A phenylalanine on a helix, flanked by aliphatic and acidic residues, was the most distinctive feature of the site. It belonged to a DED domain-containing protein from Bdelloidea, and the binder was a nanobody (VHH). All structures came from modelling, and the effects on binding were predicted from them rather than measured.

Target sequence: MDQNSLRLRTLLIDIGDKLSNDDRITLGFLLADDVPRRDLDTIARDKRTSMNIIWETLINRQKITPENVDYLILRLENIRRMDLVRQLKQYSSTVKSGNPVVKSSTSSDLFNRIDP

Starting nanobody: EVQVVESGGGLVQPGGSLRLSCAASGFPSSSHLKAMGWYRQAPGNQHERVAIIGRGDSTHYPDSVKGRFTISRDNAKNTGYLQMNSLKSEDTAVYYCAAIYNRGGRSMYWGQGTQVTVSS

Backbone model:
């Protein structure tokens, strides 16, 4: 598994942990064309079931890739989880730039920058 | 363009009832409307779904309103309804209708909200 695929899956685990049961049901209606009904019913019936079955389905069907999470961004915007949208946009910016997420601001005069 | 408009909010005493209406328009046919739901938001809180009706008129409610709130819809009018009974002070919120519409992918459209205040 490459580094970007691991970053994506780690992010998706965190996002899934932050979804309320109500979020999961509403998101299920938005995912119905791309996720088998039995999997959507499973997460709706049992609030303790991990979202990972949904995430892996979306990855396997290439709705979400390490390079493009716009499918999920749009749907989280639709259910008004803008905190999670911001998290995904930050991830997407990091992957497209190739830079690691760095908190300390570096000046424009960096000669020894380390790429991710 | 899809439009969603709520009505029916107001001030009501604890134990009282209200019926909210949701009119959805701007889509080619009612078959494109896949689900209709009601959400609420009190100051300082995230949106909470209080009802959604979808495929085959299946319904879902959180425990906080189950048995007290009933969602329904009239497909001929593209209108949804939320009957709220046995209202409590904690039901005070702005109530939003949301419609899930499929046009090359599913998207969700929110109304502007209607205030419900439960106060003695």
């Amino acid at each position: 598994m490459d580094q970007n695929s691991l970053r994506l899956r780690t992010l998706l685990i965190d996002i899934g942990d932050k979804l309320s049961n109500d979020d999961r049901i509403t998101l299920g209606f938005l995912l119905a064309d791309d996720v088998p009904r039995r999997d959507l019913d499973t997460i709706a019936r049992d609030k303790r079931t991990s979202m990972n079955i949904i995430w892996e389905t979306l990855i396997n069907r290439q709705k979400i890739t390490p390079e493009n999470v716009d499918y999920l961004i749009l749907r989280l915007e639709n259910i008004r989880r803008m905190d999670l949208v911001r998290q995904l946009k930050q991830y997407s910016s990091t992957v497209k730039s190739g830079n690691p997420v760095v908190k300390s601001s570096t000046s424009s005069d960096l000669f020894n920058r380390i790429d991710p | 363009e899809v439009q969603v408009v709520e009505s029916g909010g107001g001030l009501v005493q604890p134990g009282g009832s209200l019926r909210l209406s949701c009119a959805a328009s701007g889509f080619p046919s009612s078959s494109h409307l896949k689900a209709m739901g009601w959400y609420r938001q009190a100051p300082g809180n995230q949106h909470e779904r209080v009802a959604i009706i979808g495929r085959g008129d299946s319904t879902h409610y959180p425990d906080s309103v189950k048995g007290r709130f009933t969602i329904s819809r009239d497909n001929a009018k593209n209108t949804g309804y939320l009957q709220m009974n046995s209202l409590k002070s904690e039901d005070t919120a702005v109530y939003y209708c949301a419609a899930i519409y499929n046009r090359g992918g599913r998207s969700m459209y929110w109304g502007q909200g209607t205030q419900v205040t439960v106060s003695s």

Residues are numbered sequentially along each chain, not by an antibody scheme. In the starting model, the nanobody's Ala35, Ile52, His60 and Ile100 gathered around that phenylalanine, target Phe29. Framework Arg49 formed a salt bridge with target Asp22, while Asn102 and Arg106 of CDR3 met target Asp33. Each trial was built on and compared with the reference, meaning the best design so far.

## Trial 1: Ser107Leu

Ser107Leu, in CDR3, was predicted to boost binding. The serine had only grazed target Leu30 and Asn78, whereas the leucine rested against target Leu74. A longer, nonpolar side chain may have covered this helical surface better, although the comparison did not prove that the Leu74 contact caused the gain. The variant became the reference.

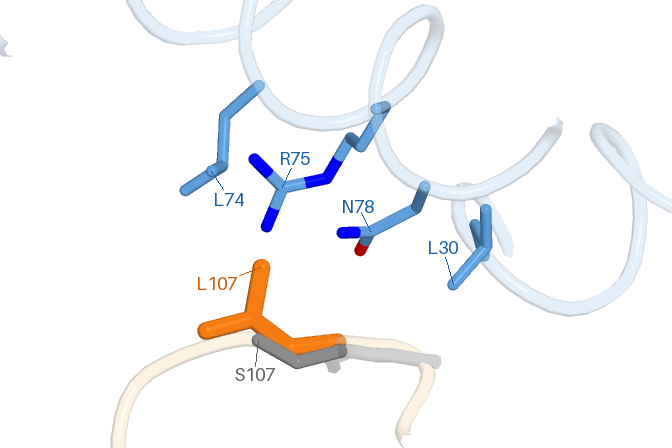
Ser107Leu is shown with the old side chain in gray, the new one in orange, and target Leu30, Leu74, Arg75 and Asn78 in blue. In every panel, a dashed line is a polar contact in that particular model; the text follows the consensus of the predictions, so the two can differ.

## Trial 2: Arg106Phe + Leu107Ala

With Arg106Phe + Leu107Ala, both in CDR3, predicted affinity fell sharply. Arg106 had formed a salt bridge with target Asp33, hydrogen-bonded to the backbone of Phe29 and lain against Leu30 and Ala32. Phenylalanine could supply neither the charge nor that hydrogen bond, and alanine was probably too short to reach target Leu74. The variant could not be placed reliably on the target, and the effects of the two substitutions could not be separated.

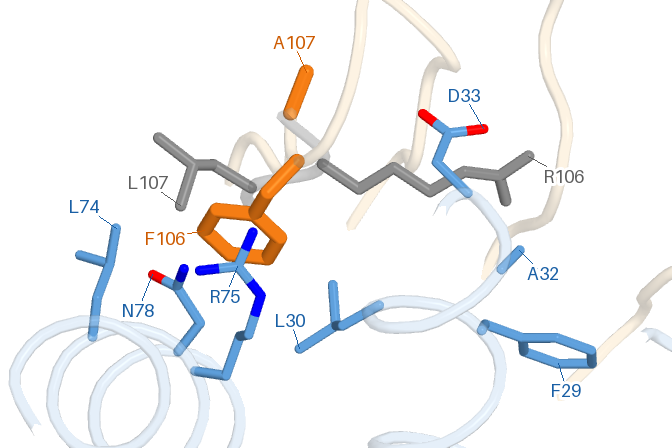
Arg106Phe + Leu107Ala is shown with target residues including Phe29, Asp33 and Leu74.

## Trial 3: Leu107Val + Met108Gln

The CDR3 pair Leu107Val + Met108Gln gave a much poorer predicted binder. In the reference, Leu107 touched target Leu74, and Met108 lay against target Thr26 and Asn78. Valine shortened one side chain, while glutamine put a polar amide in place of the other's thioether. Either could have weakened the packing, but no dependable model of the complex emerged to tell which.

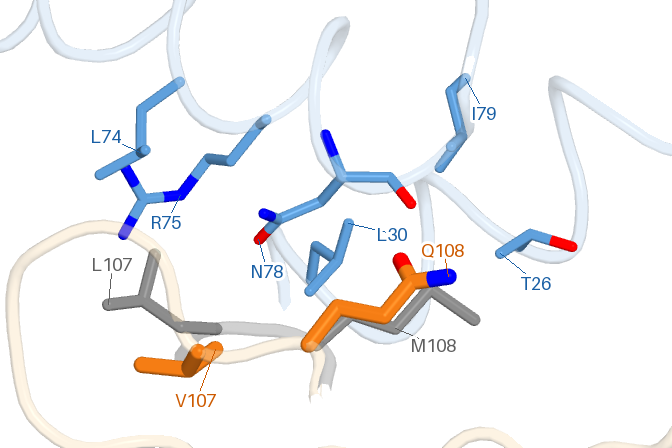
Leu107Val + Met108Gln is laid onto the reference pose, near target Thr26, Leu74 and Asn78.

## Trial 4: Ile100Trp

Ile100Trp, in CDR3, was computed to be strongly unfavorable. The isoleucine had fitted against target Phe29 and Leu30, and the tryptophan variant had no well-defined binding mode. Both side chains were hydrophobic, so the likelier difficulty was shape, with a broad, rigid indole in a space suited to a compact branched residue.

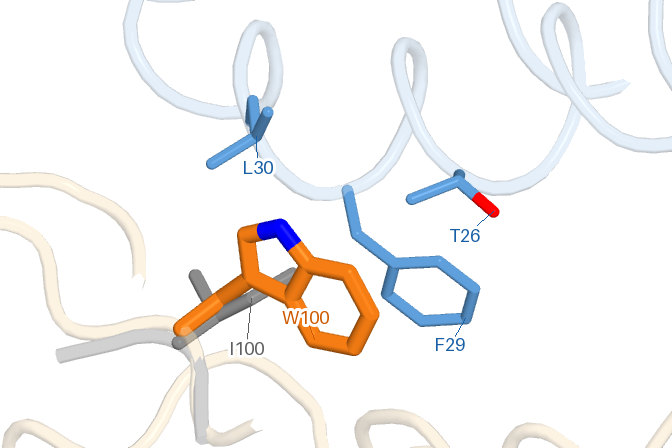
Ile100Trp is superimposed on the reference pose beside target Thr26, Phe29 and Leu30.

## Trial 5: Ala35Leu

Ala35Leu, in CDR1, was predicted to diminish binding greatly. The alanine's methyl group already reached target Phe29, and with leucine the modelling found no convincing complex. The extra carbons probably crowded the ring or the nanobody residues around it. A small residue at an interface need not mark an empty space.

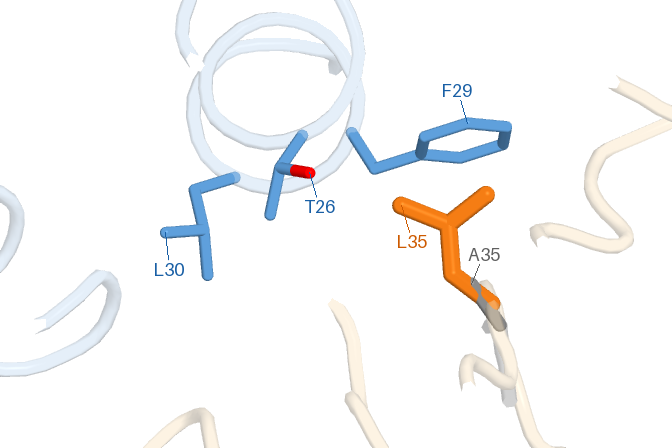
Ala35Leu is overlaid on the reference pose with target Thr26, Phe29 and Leu30.

## Trial 6: Ile100Tyr

Predicted affinity fell steeply with Ile100Tyr. The isoleucine's fit against target Phe29 and Leu30 again gave way to an uncertain arrangement. Although smaller than tryptophan, tyrosine still brought a flat ring to this CDR3 position, together with a hydroxyl that might have been costly to bury.

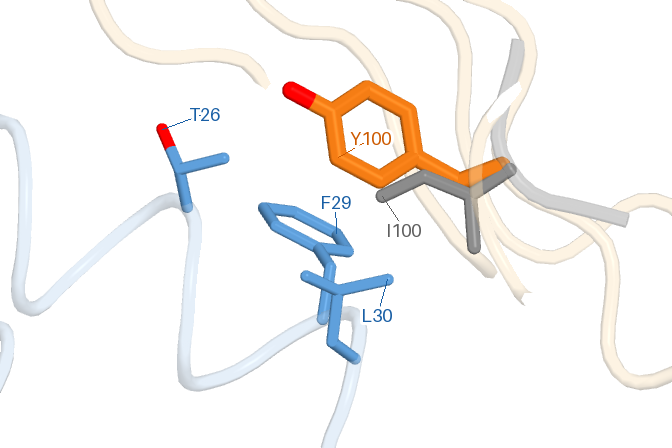
Ile100Tyr is placed on the reference pose next to target Thr26, Phe29 and Leu30.

## Trial 7: Ser58Arg

Ser58Arg, in CDR2, was predicted to be very harmful. The serine had made only glancing contact with target Phe29, and the variant gave no trustworthy complex, so the contacts did not explain the loss. Arginine's bulk was one possible cause. Its charge was another, since the nanobody's Arg55 had already been close to target Arg37 in the starting model.

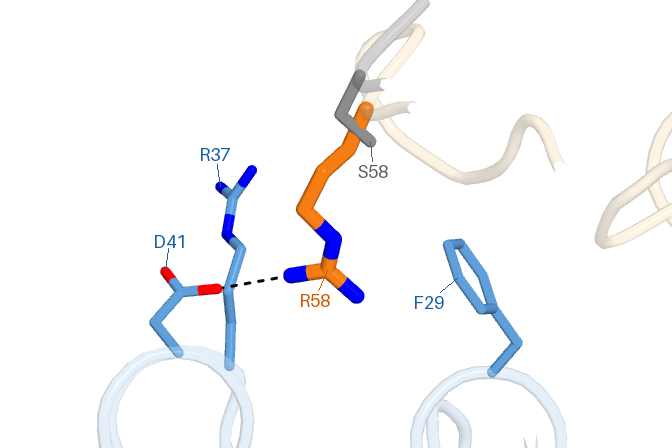
Ser58Arg appears with target Phe29, Arg37 and Asp41.

## Trial 8: Leu107Gln

Leu107Gln was predicted to be harmless, leaving binding about the same. The glutamine gave up the packing against target Leu74 and merely brushed Leu30 and Asn78. Elsewhere, framework His47 lost its hydrogen bond to target Arg80. Neither interaction therefore seemed essential, and the contacts left open why glutamine matched leucine when serine had not. The reference kept Leu107.

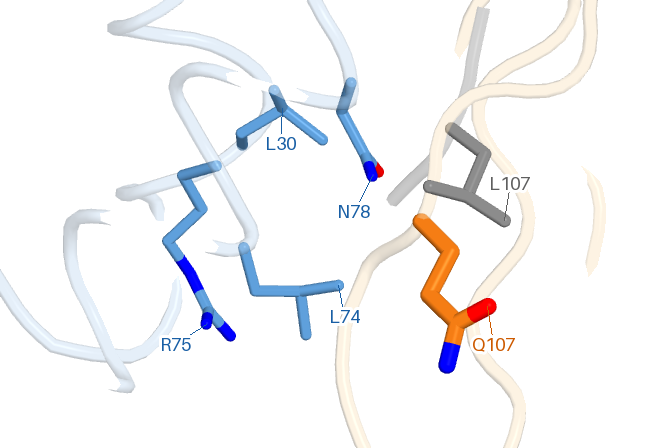
Leu107Gln is drawn with target Leu30, Leu74, Arg75 and Asn78.

## Trial 9: Ile52His

The CDR2 variant Ile52His was a poorer predicted binder. Isoleucine had presented a hydrocarbon surface to target Phe29, whereas the histidine variant could not be positioned with confidence. A flat, polar imidazole was presumably a worse match for the ring than the branched side chain it replaced.

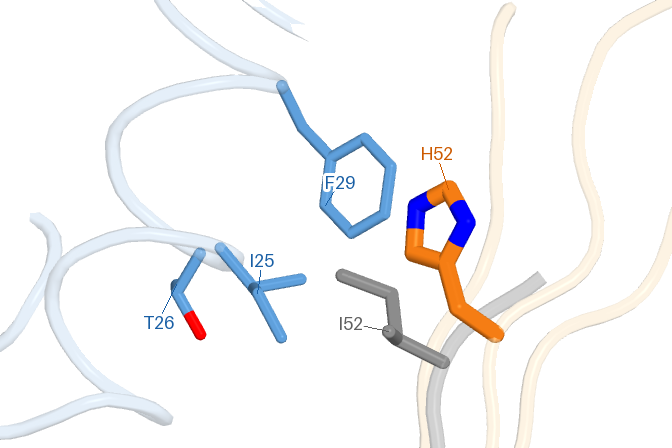
Ile52His is shown beside target Ile25, Thr26 and Phe29.

## Trial 10: Ser30Gly + Arg106Val

Ser30Gly + Arg106Val was computed to be highly unfavorable. Ser30, in CDR1, had no lasting contact with the target, while Arg106 engaged target Asp33 and the backbone of Phe29 in ways that valine could not. No reliable complex was obtained. Loss of the arginine was the more plausible cause, but an effect of glycine on loop flexibility could not be excluded.

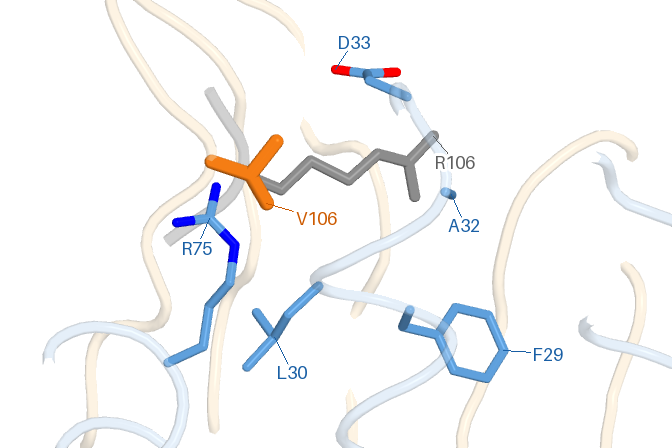
Arg106Val is shown with target Phe29, Leu30, Ala32, Asp33 and Arg75.

## Trial 11: Met108Asn

Met108Asn, in CDR3, produced a far poorer predicted binder. Methionine had nestled against target Thr26 and Asn78, with its backbone hydrogen-bonded to the latter, and the variant's placement was unresolved. Asparagine could in principle have kept a backbone bond, which pointed to the loss of the long, nonpolar side chain. The earlier pair containing Met108Gln was consistent with this reading.

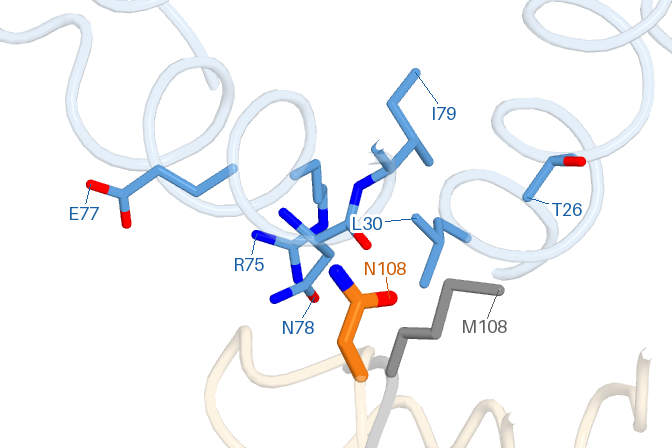
Met108Asn is laid onto the reference pose among target residues including Thr26, Leu30 and Asn78.

## Trial 12: Arg106His

Arg106His was predicted to diminish binding. Histidine still lay against target Leu30 and Asp33 and hydrogen-bonded to the aspartate, and the nanobody's Met108 gained contact with Leu30. However, the salt bridge disappeared, along with the contact with target Ala32 and the hydrogen bonds to Phe29 and Arg75. A shorter, mostly neutral side chain apparently did only part of arginine's work.

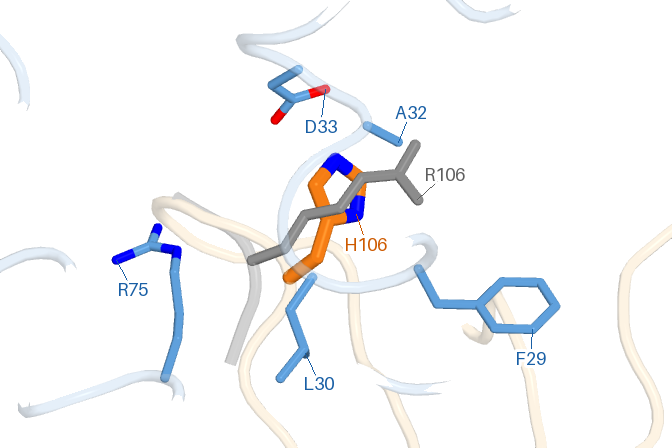
Arg106His appears alongside target Phe29, Leu30, Ala32, Asp33 and Arg75.

## Trial 13: Gly54Arg

With Gly54Arg, in CDR2, predicted affinity fell. The arginine leaned on target Phe29, which glycine had scarcely reached, but the nanobody shifted. Its Tyr39, Arg49 and Leu107 gained interactions with target Thr26, Asp22 and Asn78, respectively. Meanwhile, Ala35 parted from target Phe29, His60 left target Ile25, and Arg106 lost its bond to the Phe29 backbone. Making room for the arginine seemed to cost more than the new contacts repaid.

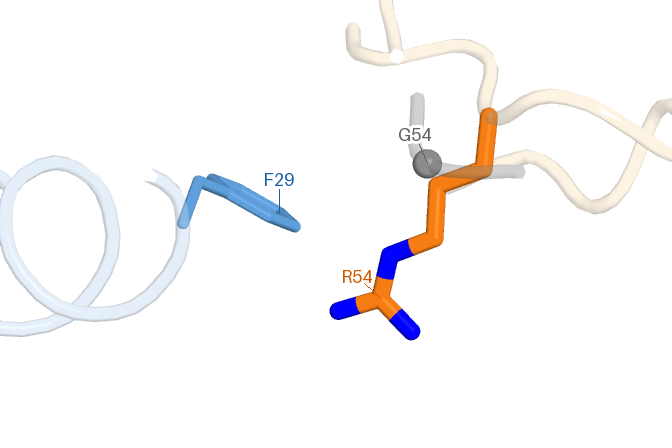
Gly54Arg is drawn with target Phe29.

## Trial 14: Ile100Phe

Ile100Phe was predicted to be severely harmful. No credible complex replaced the one in which isoleucine met target Phe29 and Leu30. Because phenylalanine lacked a hydroxyl, polarity could not account for all three aromatic results at this position. Excess size or unsuitable shape was the simplest shared explanation.

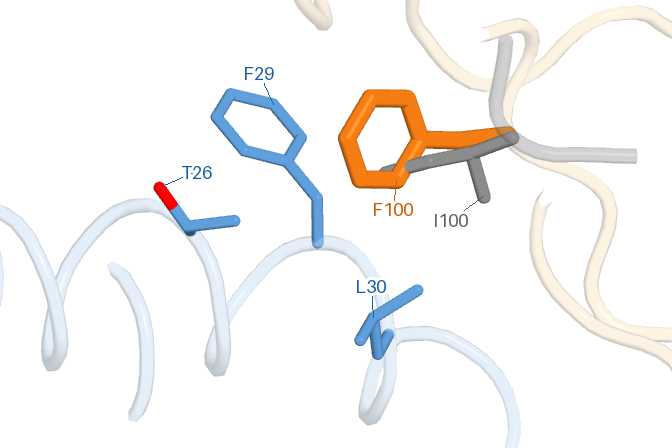
Ile100Phe is shown near target Thr26, Phe29 and Leu30.

## Trial 15: Ile52Val

Ile52Val was computed to be very unfavorable. Isoleucine had rested on target Phe29, and removing a single carbon left the binding mode uncertain. Valine kept the branching and hydrophobicity, yet its predicted loss exceeded that of histidine. Reach toward the ring may thus have mattered especially, though the contacts did not explain the size of the effect.

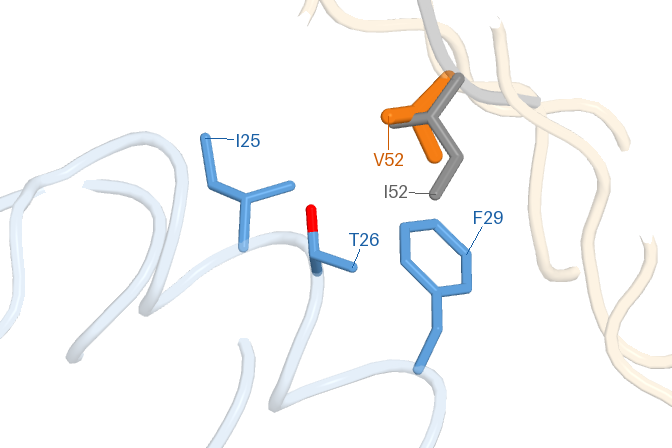
Ile52Val is superimposed on the reference pose with target Ile25, Thr26 and Phe29.

## Trial 16: Asn102Lys

With Asn102Lys, in CDR3, predicted affinity rose sharply. The asparagine had hydrogen-bonded to target Asp33, whereas lysine lay along that residue and formed a salt bridge with it, joining Arg106. The added charge pairing probably drove the gain, which came even though His47 lost its bond to target Arg80 and Arg106 its contact with target Ala32. This variant, carrying Leu107 and Lys102, became the reference.

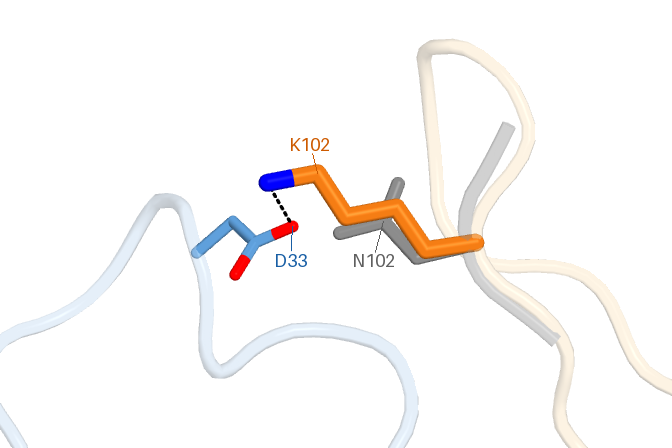
Asn102Lys is shown with target Asp33.

## Trial 17: Pro28Thr + Tyr101Ile

Pro28Thr + Tyr101Ile was predicted to be helpful. Neither position 28 in CDR1 nor position 101 in CDR3 touched the target consistently, before or after, so direct contacts offered no explanation. An effect on loop conformation was conceivable, particularly as residue 101 lay between Ile100 and Lys102. Neither substitution could be credited alone, and both were kept.

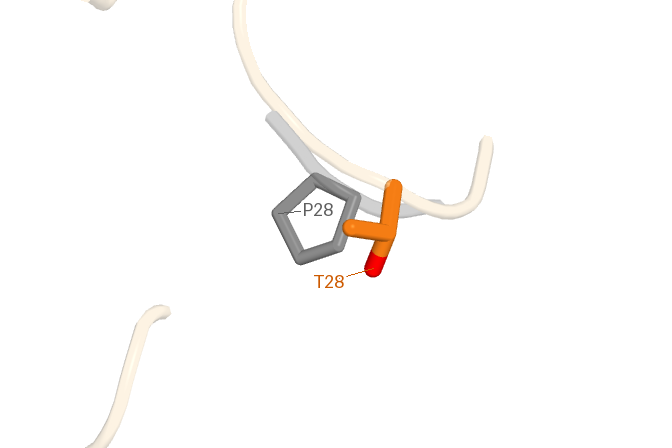
Pro28Thr is shown with no target residue near enough to be drawn.

## The final design and the target's preferences

The best design carried Pro28Thr + Tyr101Ile + Asn102Lys + Ser107Leu. It was a far better predicted binder than the starting nanobody, and its interface was modelled with confidence.

Final nanobody: EVQVVESGGGLVQPGGSLRLSCAASGFTSSSHLKAMGWYRQAPGNQHERVAIIGRGDSTHYPDSVKGRFTISRDNAKNTGYLQMNSLKSEDTAVYYCAAIIKRGGRLMYWGQGTQVTVSS

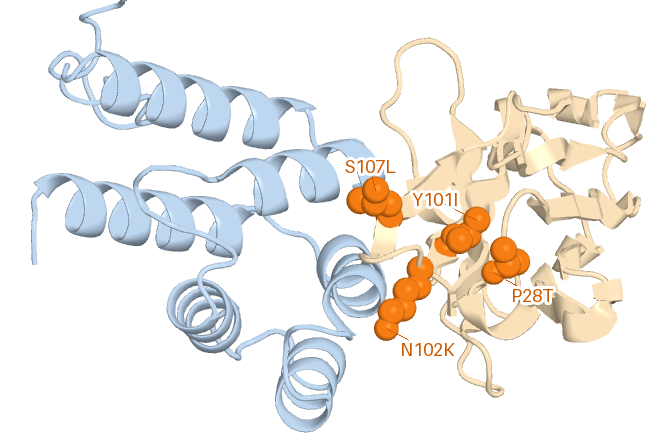
The final complex is shown with the target in pale blue, the nanobody in pale orange, and the side chains that differ from the start as orange spheres.

The predictions favored a closely fitted, largely nonpolar surface around target Phe29 and Leu30. On the nanobody, this meant a small alanine at 35 and isoleucines at 52 and 100, with the untested His60 alongside. At target Asp33 they favored long, positively charged side chains, namely Lys102 and Arg106. Methionine suited position 108, against target Asn78, while position 107 accepted either leucine or glutamine. Framework Arg49 paired with target Asp22, and Trp110 met target Asn78 and Arg80, although neither was varied.

The substitutions to avoid, by the same predictions, were aromatic rings at 100, added bulk at 35, shorter or more polar residues at 52 and 108, and removal of the arginine at 106. Added positive charge was favored at 102, where it had an acidic partner, whereas arginine at 54 or 58, near target Phe29, lowered predicted affinity.